Mutational analysis of a minibinder against an SCP2 domain-containing protein

The target was an SCP2 domain-containing protein from Nitrospirota.

Target sequence: MKTEELERWLARVPKGKKKMPALKGVRGEIKFEAEDGAGSDFQRVEEVACLRIEEGEVELTNHCDQAQAVLVCDSKAEVARLLRGEAHPMVEVLQGRIAAQGDLELALRVILDLRGGSPFAEQKGVRKEKTK

Starting binder sequence: MSEEDRKLFSQLISVIKVMLEEYPLEELSPEEQEIFLEEIEKYRDDPEIIREIRKILLKPVEDISSENALKMRKEIMEALKKKAEQ

The predicted pose of the binder on its target:
Amino acid sequence: MKTEELERWLARVPKGKKKMPALKGVRGEIKFEAEDGAGSDFQRVEEVACLRIEEGEVELTNHCDQAQAVLVCDSKAEVARLLRGEAHPMVEVLQGRIAAQGDLELALRVILDLRGGSPFAEQKGVRKEKTK
Amino acid sequence: MSEEDRKLFSQLISVIKVMLEEYPLEELSPEEQEIFLEEIEKYRDDPEIIREIRKILLKPVEDISSENALKMRKEIMEALKKKAEQ
Repeated sequence: MKTEELERWLARVPKGKKKMPALKGVRGEIKFEAEDGAGSDFQRVEEVACLRIEEGEVELTNHCDQAQAVLVCDSKAEVARLLRGEAHPMVEVLQGRIAAQGDLELALRVILDLRGGSPFAEQKGVRKEKTK
Repeated sequence: MSEEDRKLFSQLISVIKVMLEEYPLEELSPEEQEIFLEEIEKYRDDPEIIREIRKILLKPVEDISSENALKMRKEIMEALKKKAEQ
């Protein structure tokens, strides 16, 4: 998927709460930041999204009140891949495509659960086998 | 030892902890998991071991699975044992 498509998806992903039973028993906020694509460090980092988790529900917002973990991603496209459940967070960390501050274990577990089925991912697409 | 190496070690420990929880090896008890992590901790100041563990965890996969988690644990333990024998 092209970078521009992922960034457009991220800008348009539905706001609001969604059910995610896999995260029952998890509570917290994970902040997603993205580098400005030029490979610059913290000087060009943008806050992109906040994943709020409570009682088996998740919500995307623009700001975290008190993030337990911060994932600094190489790009907005990387943020989108993580939220869509299309990236393996442990591989991304080890490859250096994301860096974590705070409670990395929480962040890794949450993103792994998104890989098992992201409530933010769209089902339609180029595969065409799942037309509603 | 560099700041990058310390960050890498911290990341490796977190990755391994999550790997053990999310890809449970059947008979691996919580005690056995703790012993494994404690063995790795003994080498927190050894950049060669830290980089070798990273290589093992990244070995040809864009995906980590239950099948390769067992193999990765075994390979990590062999690397630590070999280093201890030096």

All structures described here, and every gain, loss or lack of change, were computed rather than measured.

The first trial introduced Q11L and D63S into the binder. Q11, in helix 1, lay against target V93 and L104, while loop residue D63 formed a salt bridge with target R115. The pair was predicted to be strongly deleterious, and no reliable complex emerged. Serine cannot form that salt bridge, although either mutation could have been responsible.

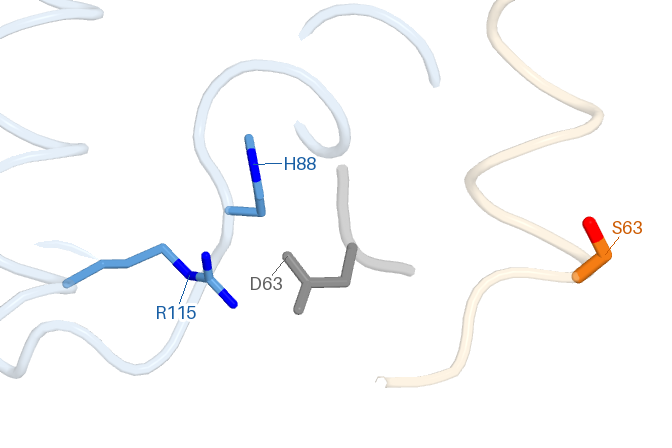
D63S overlaid on the starting pose near target H88 and R115, with the old side chain gray, the new one orange and target residues blue. These views use one predicted model apiece and draw its polar contacts as dashes; only those that persist from model to model count as bonds in the text.

The second trial combined L12A and V15I in helix 1, where L12 grazed target L94 and V15 rested against target M90 and L94. A strongly deleterious effect was predicted, with the binder's placement uncertain. Isoleucine may have crowded a close fit, or alanine may have weakened the binder's own packing.

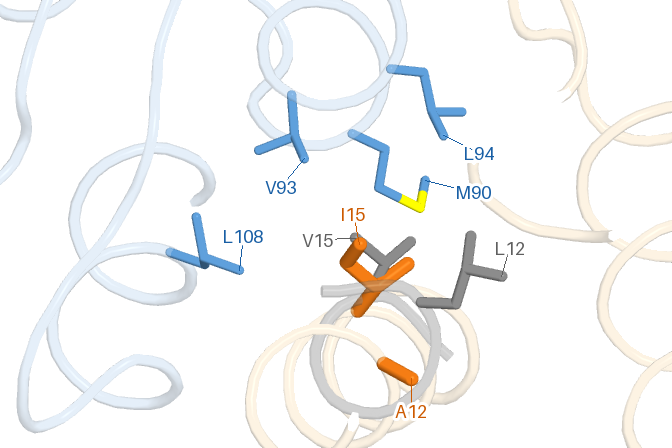
V15I and L12A with target M90, V93, L94 and L108.

M19S and Y23F followed. Helix 1 residue M19 and loop residue Y23 both contacted target M90, and Y23 also hydrogen-bonded to target H88. These mutations were predicted to be severely deleterious, leaving no dependable pose. Serine offers little nonpolar surface and phenylalanine lacks the hydrogen-bonding hydroxyl, but the two losses were not separated.

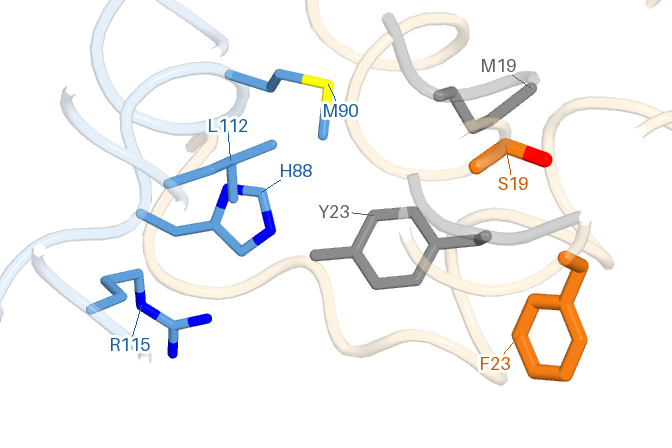
Y23F and M19S overlaid near target H88, M90, L112 and R115.

The next trial paired R54E with D63Q. R54, in helix 3, lay against target L94 and hydrogen-bonded to its backbone, and D63 bridged to target R115. The prediction was strongly deleterious, with no credible docking. Glutamate cannot donate a hydrogen bond to a backbone carbonyl and glutamine lacks aspartate's charge, so either might have contributed.

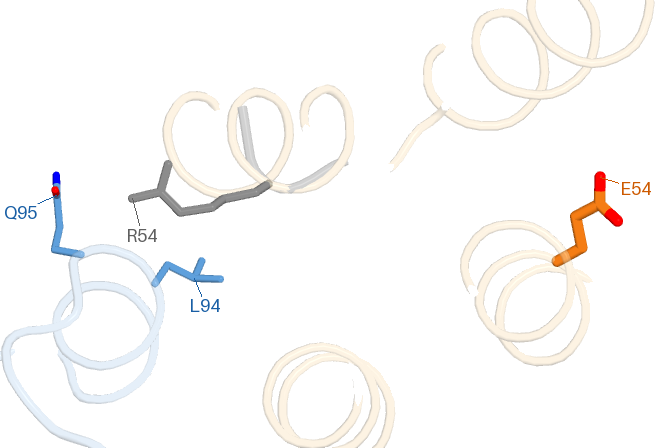
R54E overlaid near target L94 and Q95.

L12I and I64M altered a helix 1 residue that brushed target L94 and a loop residue that contacted target H88 and M90. Together they were predicted to be beneficial, and this variant became the current lead. I12 remained peripheral, M64 made no persistent target contact, binder V61 gained contact with target V91, and binder Y23 lost its hydrogen bond to target H88. The loop may have settled differently, but neither mutation could be credited alone.

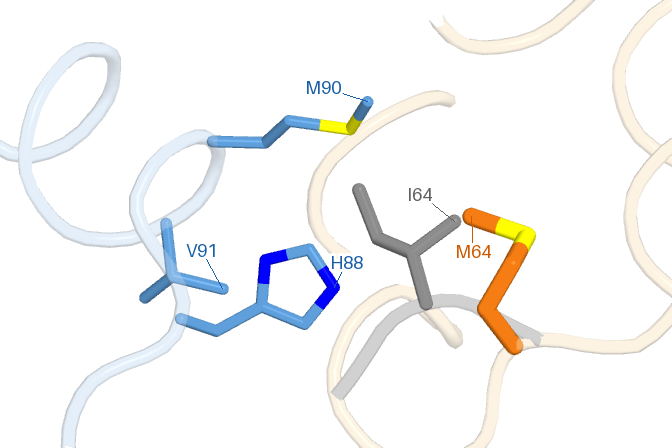
I64M with target H88, M90 and V91.

L58K replaced a helix 3 leucine that sat against target V91, L94 and Q95. It was predicted to be deleterious relative to the current lead. The lysine only skimmed L94 and Q95, and binder E22 no longer lay near the like-charged target D113. A charged side chain probably suited this largely nonpolar patch less well than leucine.

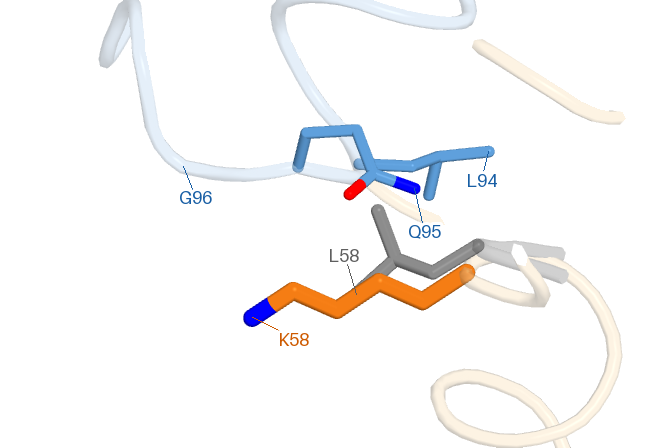
L58K with target L94, Q95 and G96, the old binder overlaid on the new pose.

In helix 1, L8T changed a residue in marginal contact with target L94. The predicted effect was deleterious. Threonine made no lasting target contact. So small a loss hardly explained the result, and threonine's lower helix propensity may have mattered.

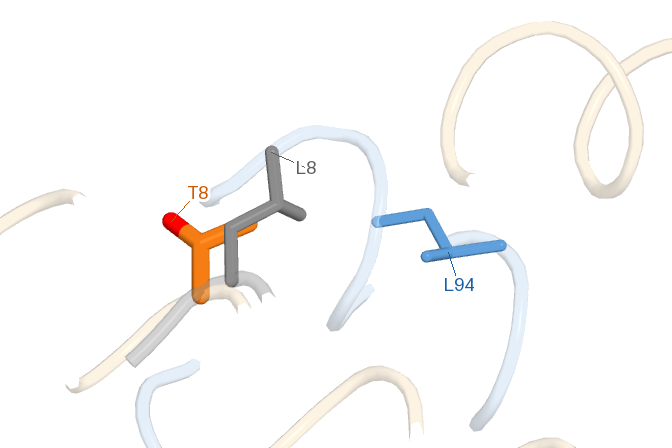
L8T with target L94.

V18R was then tested with R54M. V18, in helix 1, nestled among target M90, E105, L108 and R109, while R54 hydrogen-bonded to the target L94 backbone. The combination was predicted to be highly deleterious and gave no trustworthy complex. Arginine plausibly overfilled the valine's site and placed positive charge near R109, while methionine could not supply the hydrogen bond.

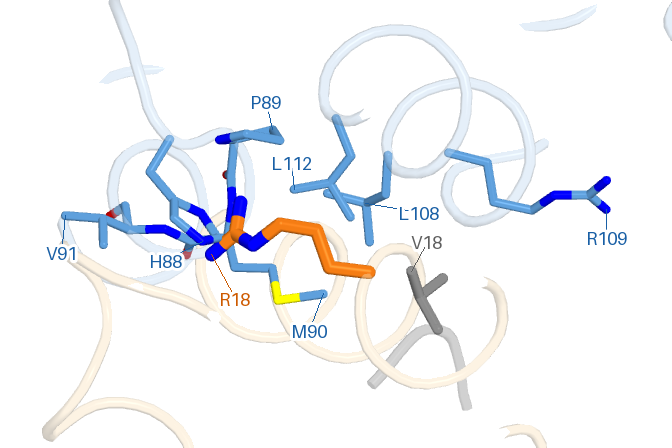
V18R overlaid near target H88, P89, M90, V91, L108, R109 and L112.

E21G altered the helix 1 glutamate that formed a salt bridge with target R109. This mutation alone was predicted to be strongly deleterious, and the binding mode became uncertain. Besides removing the charge, glycine makes the backbone more flexible and may have destabilized the helix.

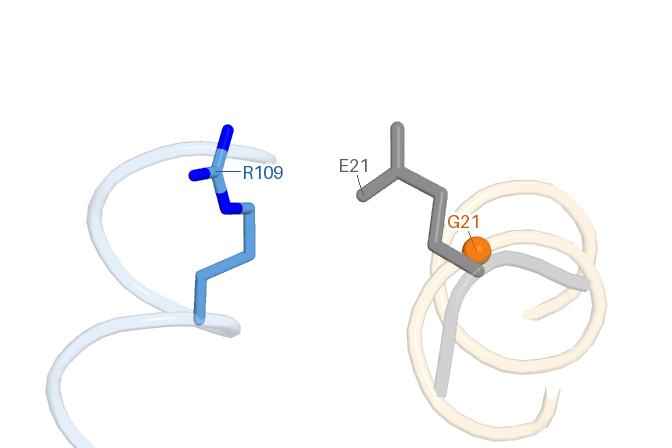
E21G overlaid near target R109.

L58D returned to the leucine lying against target V91, L94 and Q95. The prediction was severely deleterious, with no reliable pose. Like lysine, aspartate brought charge to a nonpolar patch, and it probably fared worse because it lacks lysine's long aliphatic stem and favors helices less.

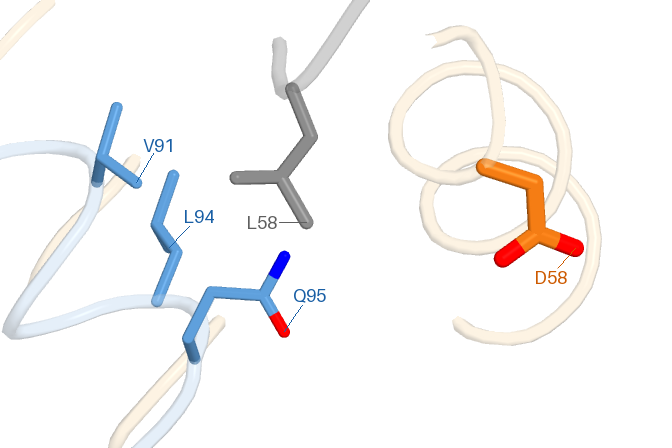
L58D overlaid near target V91, L94 and Q95.

K17E and E62R reversed two binder charges. K17, in helix 1, lay against target E105 and formed a salt bridge with it, whereas loop residue E62 lightly touched target H88 and V91. A strongly deleterious outcome was predicted, without a well-defined complex. Repulsion between the new glutamate and E105 was a plausible cause, though E62R may have contributed.

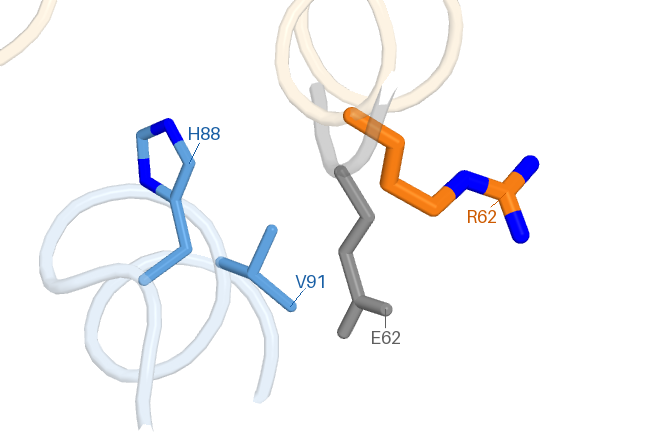
E62R with target H88 and V91.

Q11N and M19W both fell in helix 1, where Q11 contacted target V93 and L104 and M19 grazed target M90. The pair was predicted to be strongly beneficial and was carried forward as the current lead. N11 and W19 retained essentially the same contacts, while binder E62 replaced V61 against target V91. These small shifts did not explain the gain. The shorter amide may have fitted better, or tryptophan may have reinforced the binder's fold.

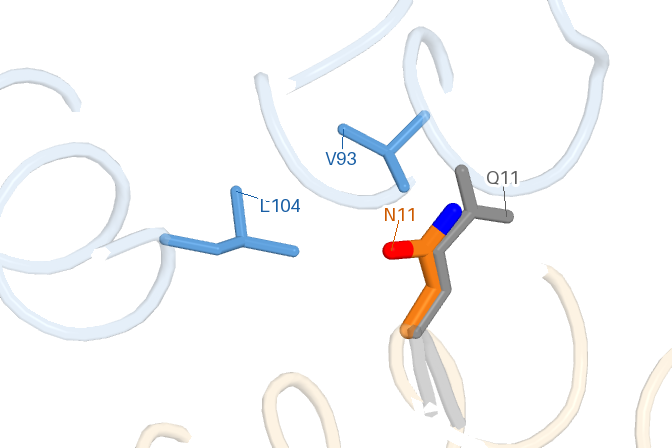
Q11N with target V93 and L104.

The following trial joined V15F to R54V, changing the valine against target M90 and L94 and the arginine bonded to the L94 backbone. It was predicted to be strongly deleterious, and the binder could not be placed reliably. As with isoleucine, a larger residue at 15 may have crowded the interface, but valine at 54 also lacked a side-chain hydrogen-bond donor.

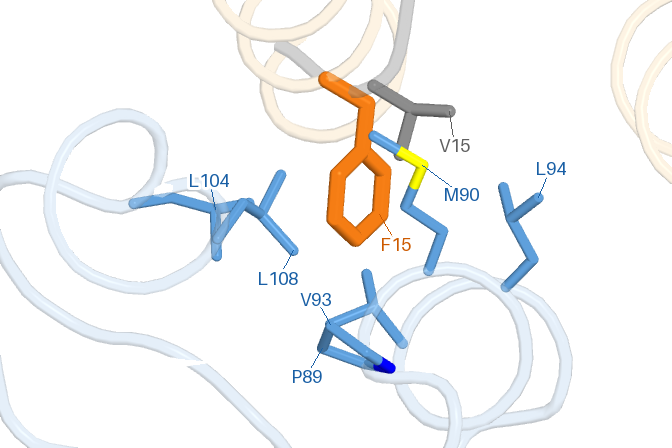
V15F overlaid near target P89, M90, V93, L94, L104 and L108.

P60H replaced a helix 3 proline that had no sustained contact with the target. This mutation was predicted to be beneficial, and it joined the current lead. Histidine likewise stayed clear of the target, suggesting an indirect effect, perhaps from relieving proline's constraint on the backbone near interface residues 57 and 58.

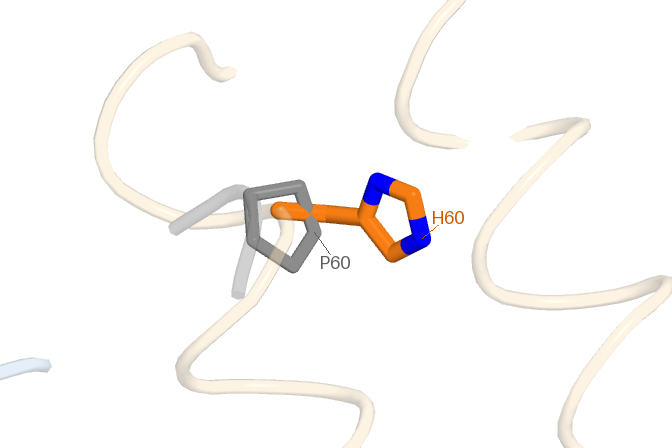
P60H, with no target residue close enough to be drawn.

E21A and R54K changed the binder's salt-bridge partner for target R109 and its hydrogen-bond donor to the target L94 backbone. Their joint effect was predicted to be roughly neutral, and the current lead was kept. A21 made no regular target contact, while K54 preserved the hydrogen bond. The salt bridge thus appeared dispensable in this setting, suggesting that E21G had suffered mainly from glycine's effect on the helix.

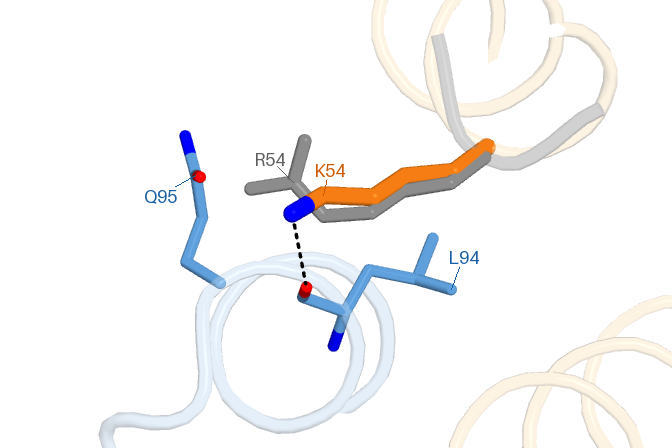
R54K with target L94 and Q95.

L57W enlarged a helix 3 leucine resting against target L94. The mutation was predicted to be severely deleterious, yielding no dependable complex. The indole ring was probably too bulky for the space available to leucine.

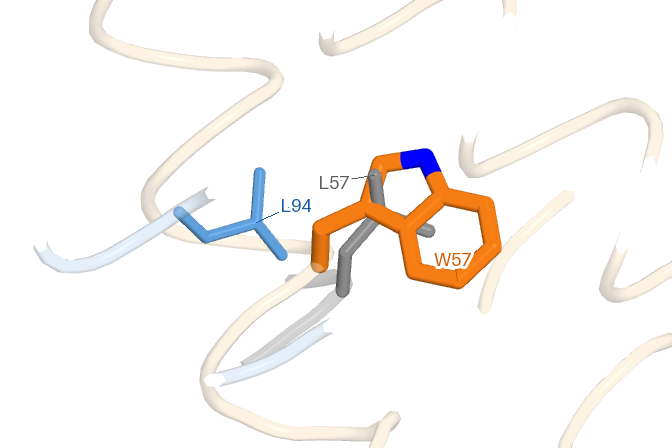
L57W overlaid near target L94.

The best design overall carried Q11N, L12I, M19W, P60H and I64M. It was predicted to be much better than the starting binder, with a confidently modelled interface.

Final binder sequence: MSEEDRKLFSNIISVIKVWLEEYPLEELSPEEQEIFLEEIEKYRDDPEIIREIRKILLKHVEDMSSENALKMRKEIMEALKKKAEQ

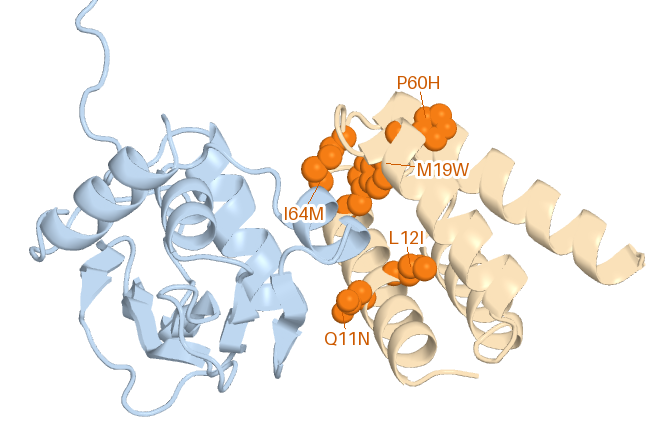
The final complex, with the target pale blue, the binder pale orange and side chains that differ from the start shown as orange spheres.

In this model, binder K7 hydrogen-bonded to the backbone of target A100, and binder V61 formed a backbone hydrogen bond with target H88. V61 and M64 both contacted target M90, with M64 also reaching target L112.

Overall, the predictions favored a close nonpolar fit over target M90, V91, V93, L94, L104 and L108. On the binder, this meant valines at 15 and 18 and leucines at 57 and 58, with N11 and S14 against target L104. Around that patch they favored lysine at 17 opposite target E105, arginine or lysine at 54 to bond with the target L94 backbone, and a helix-compatible residue at 21, although the evidence for 15, 17, 18 and 54 came from paired mutations. They also favored leucine over threonine at 8, histidine over proline at 60, and the pairs I12 with M64 and N11 with W19. They disfavored charge at 58, tryptophan at 57, glycine at 21 and, less certainly, larger side chains at 15 and 18.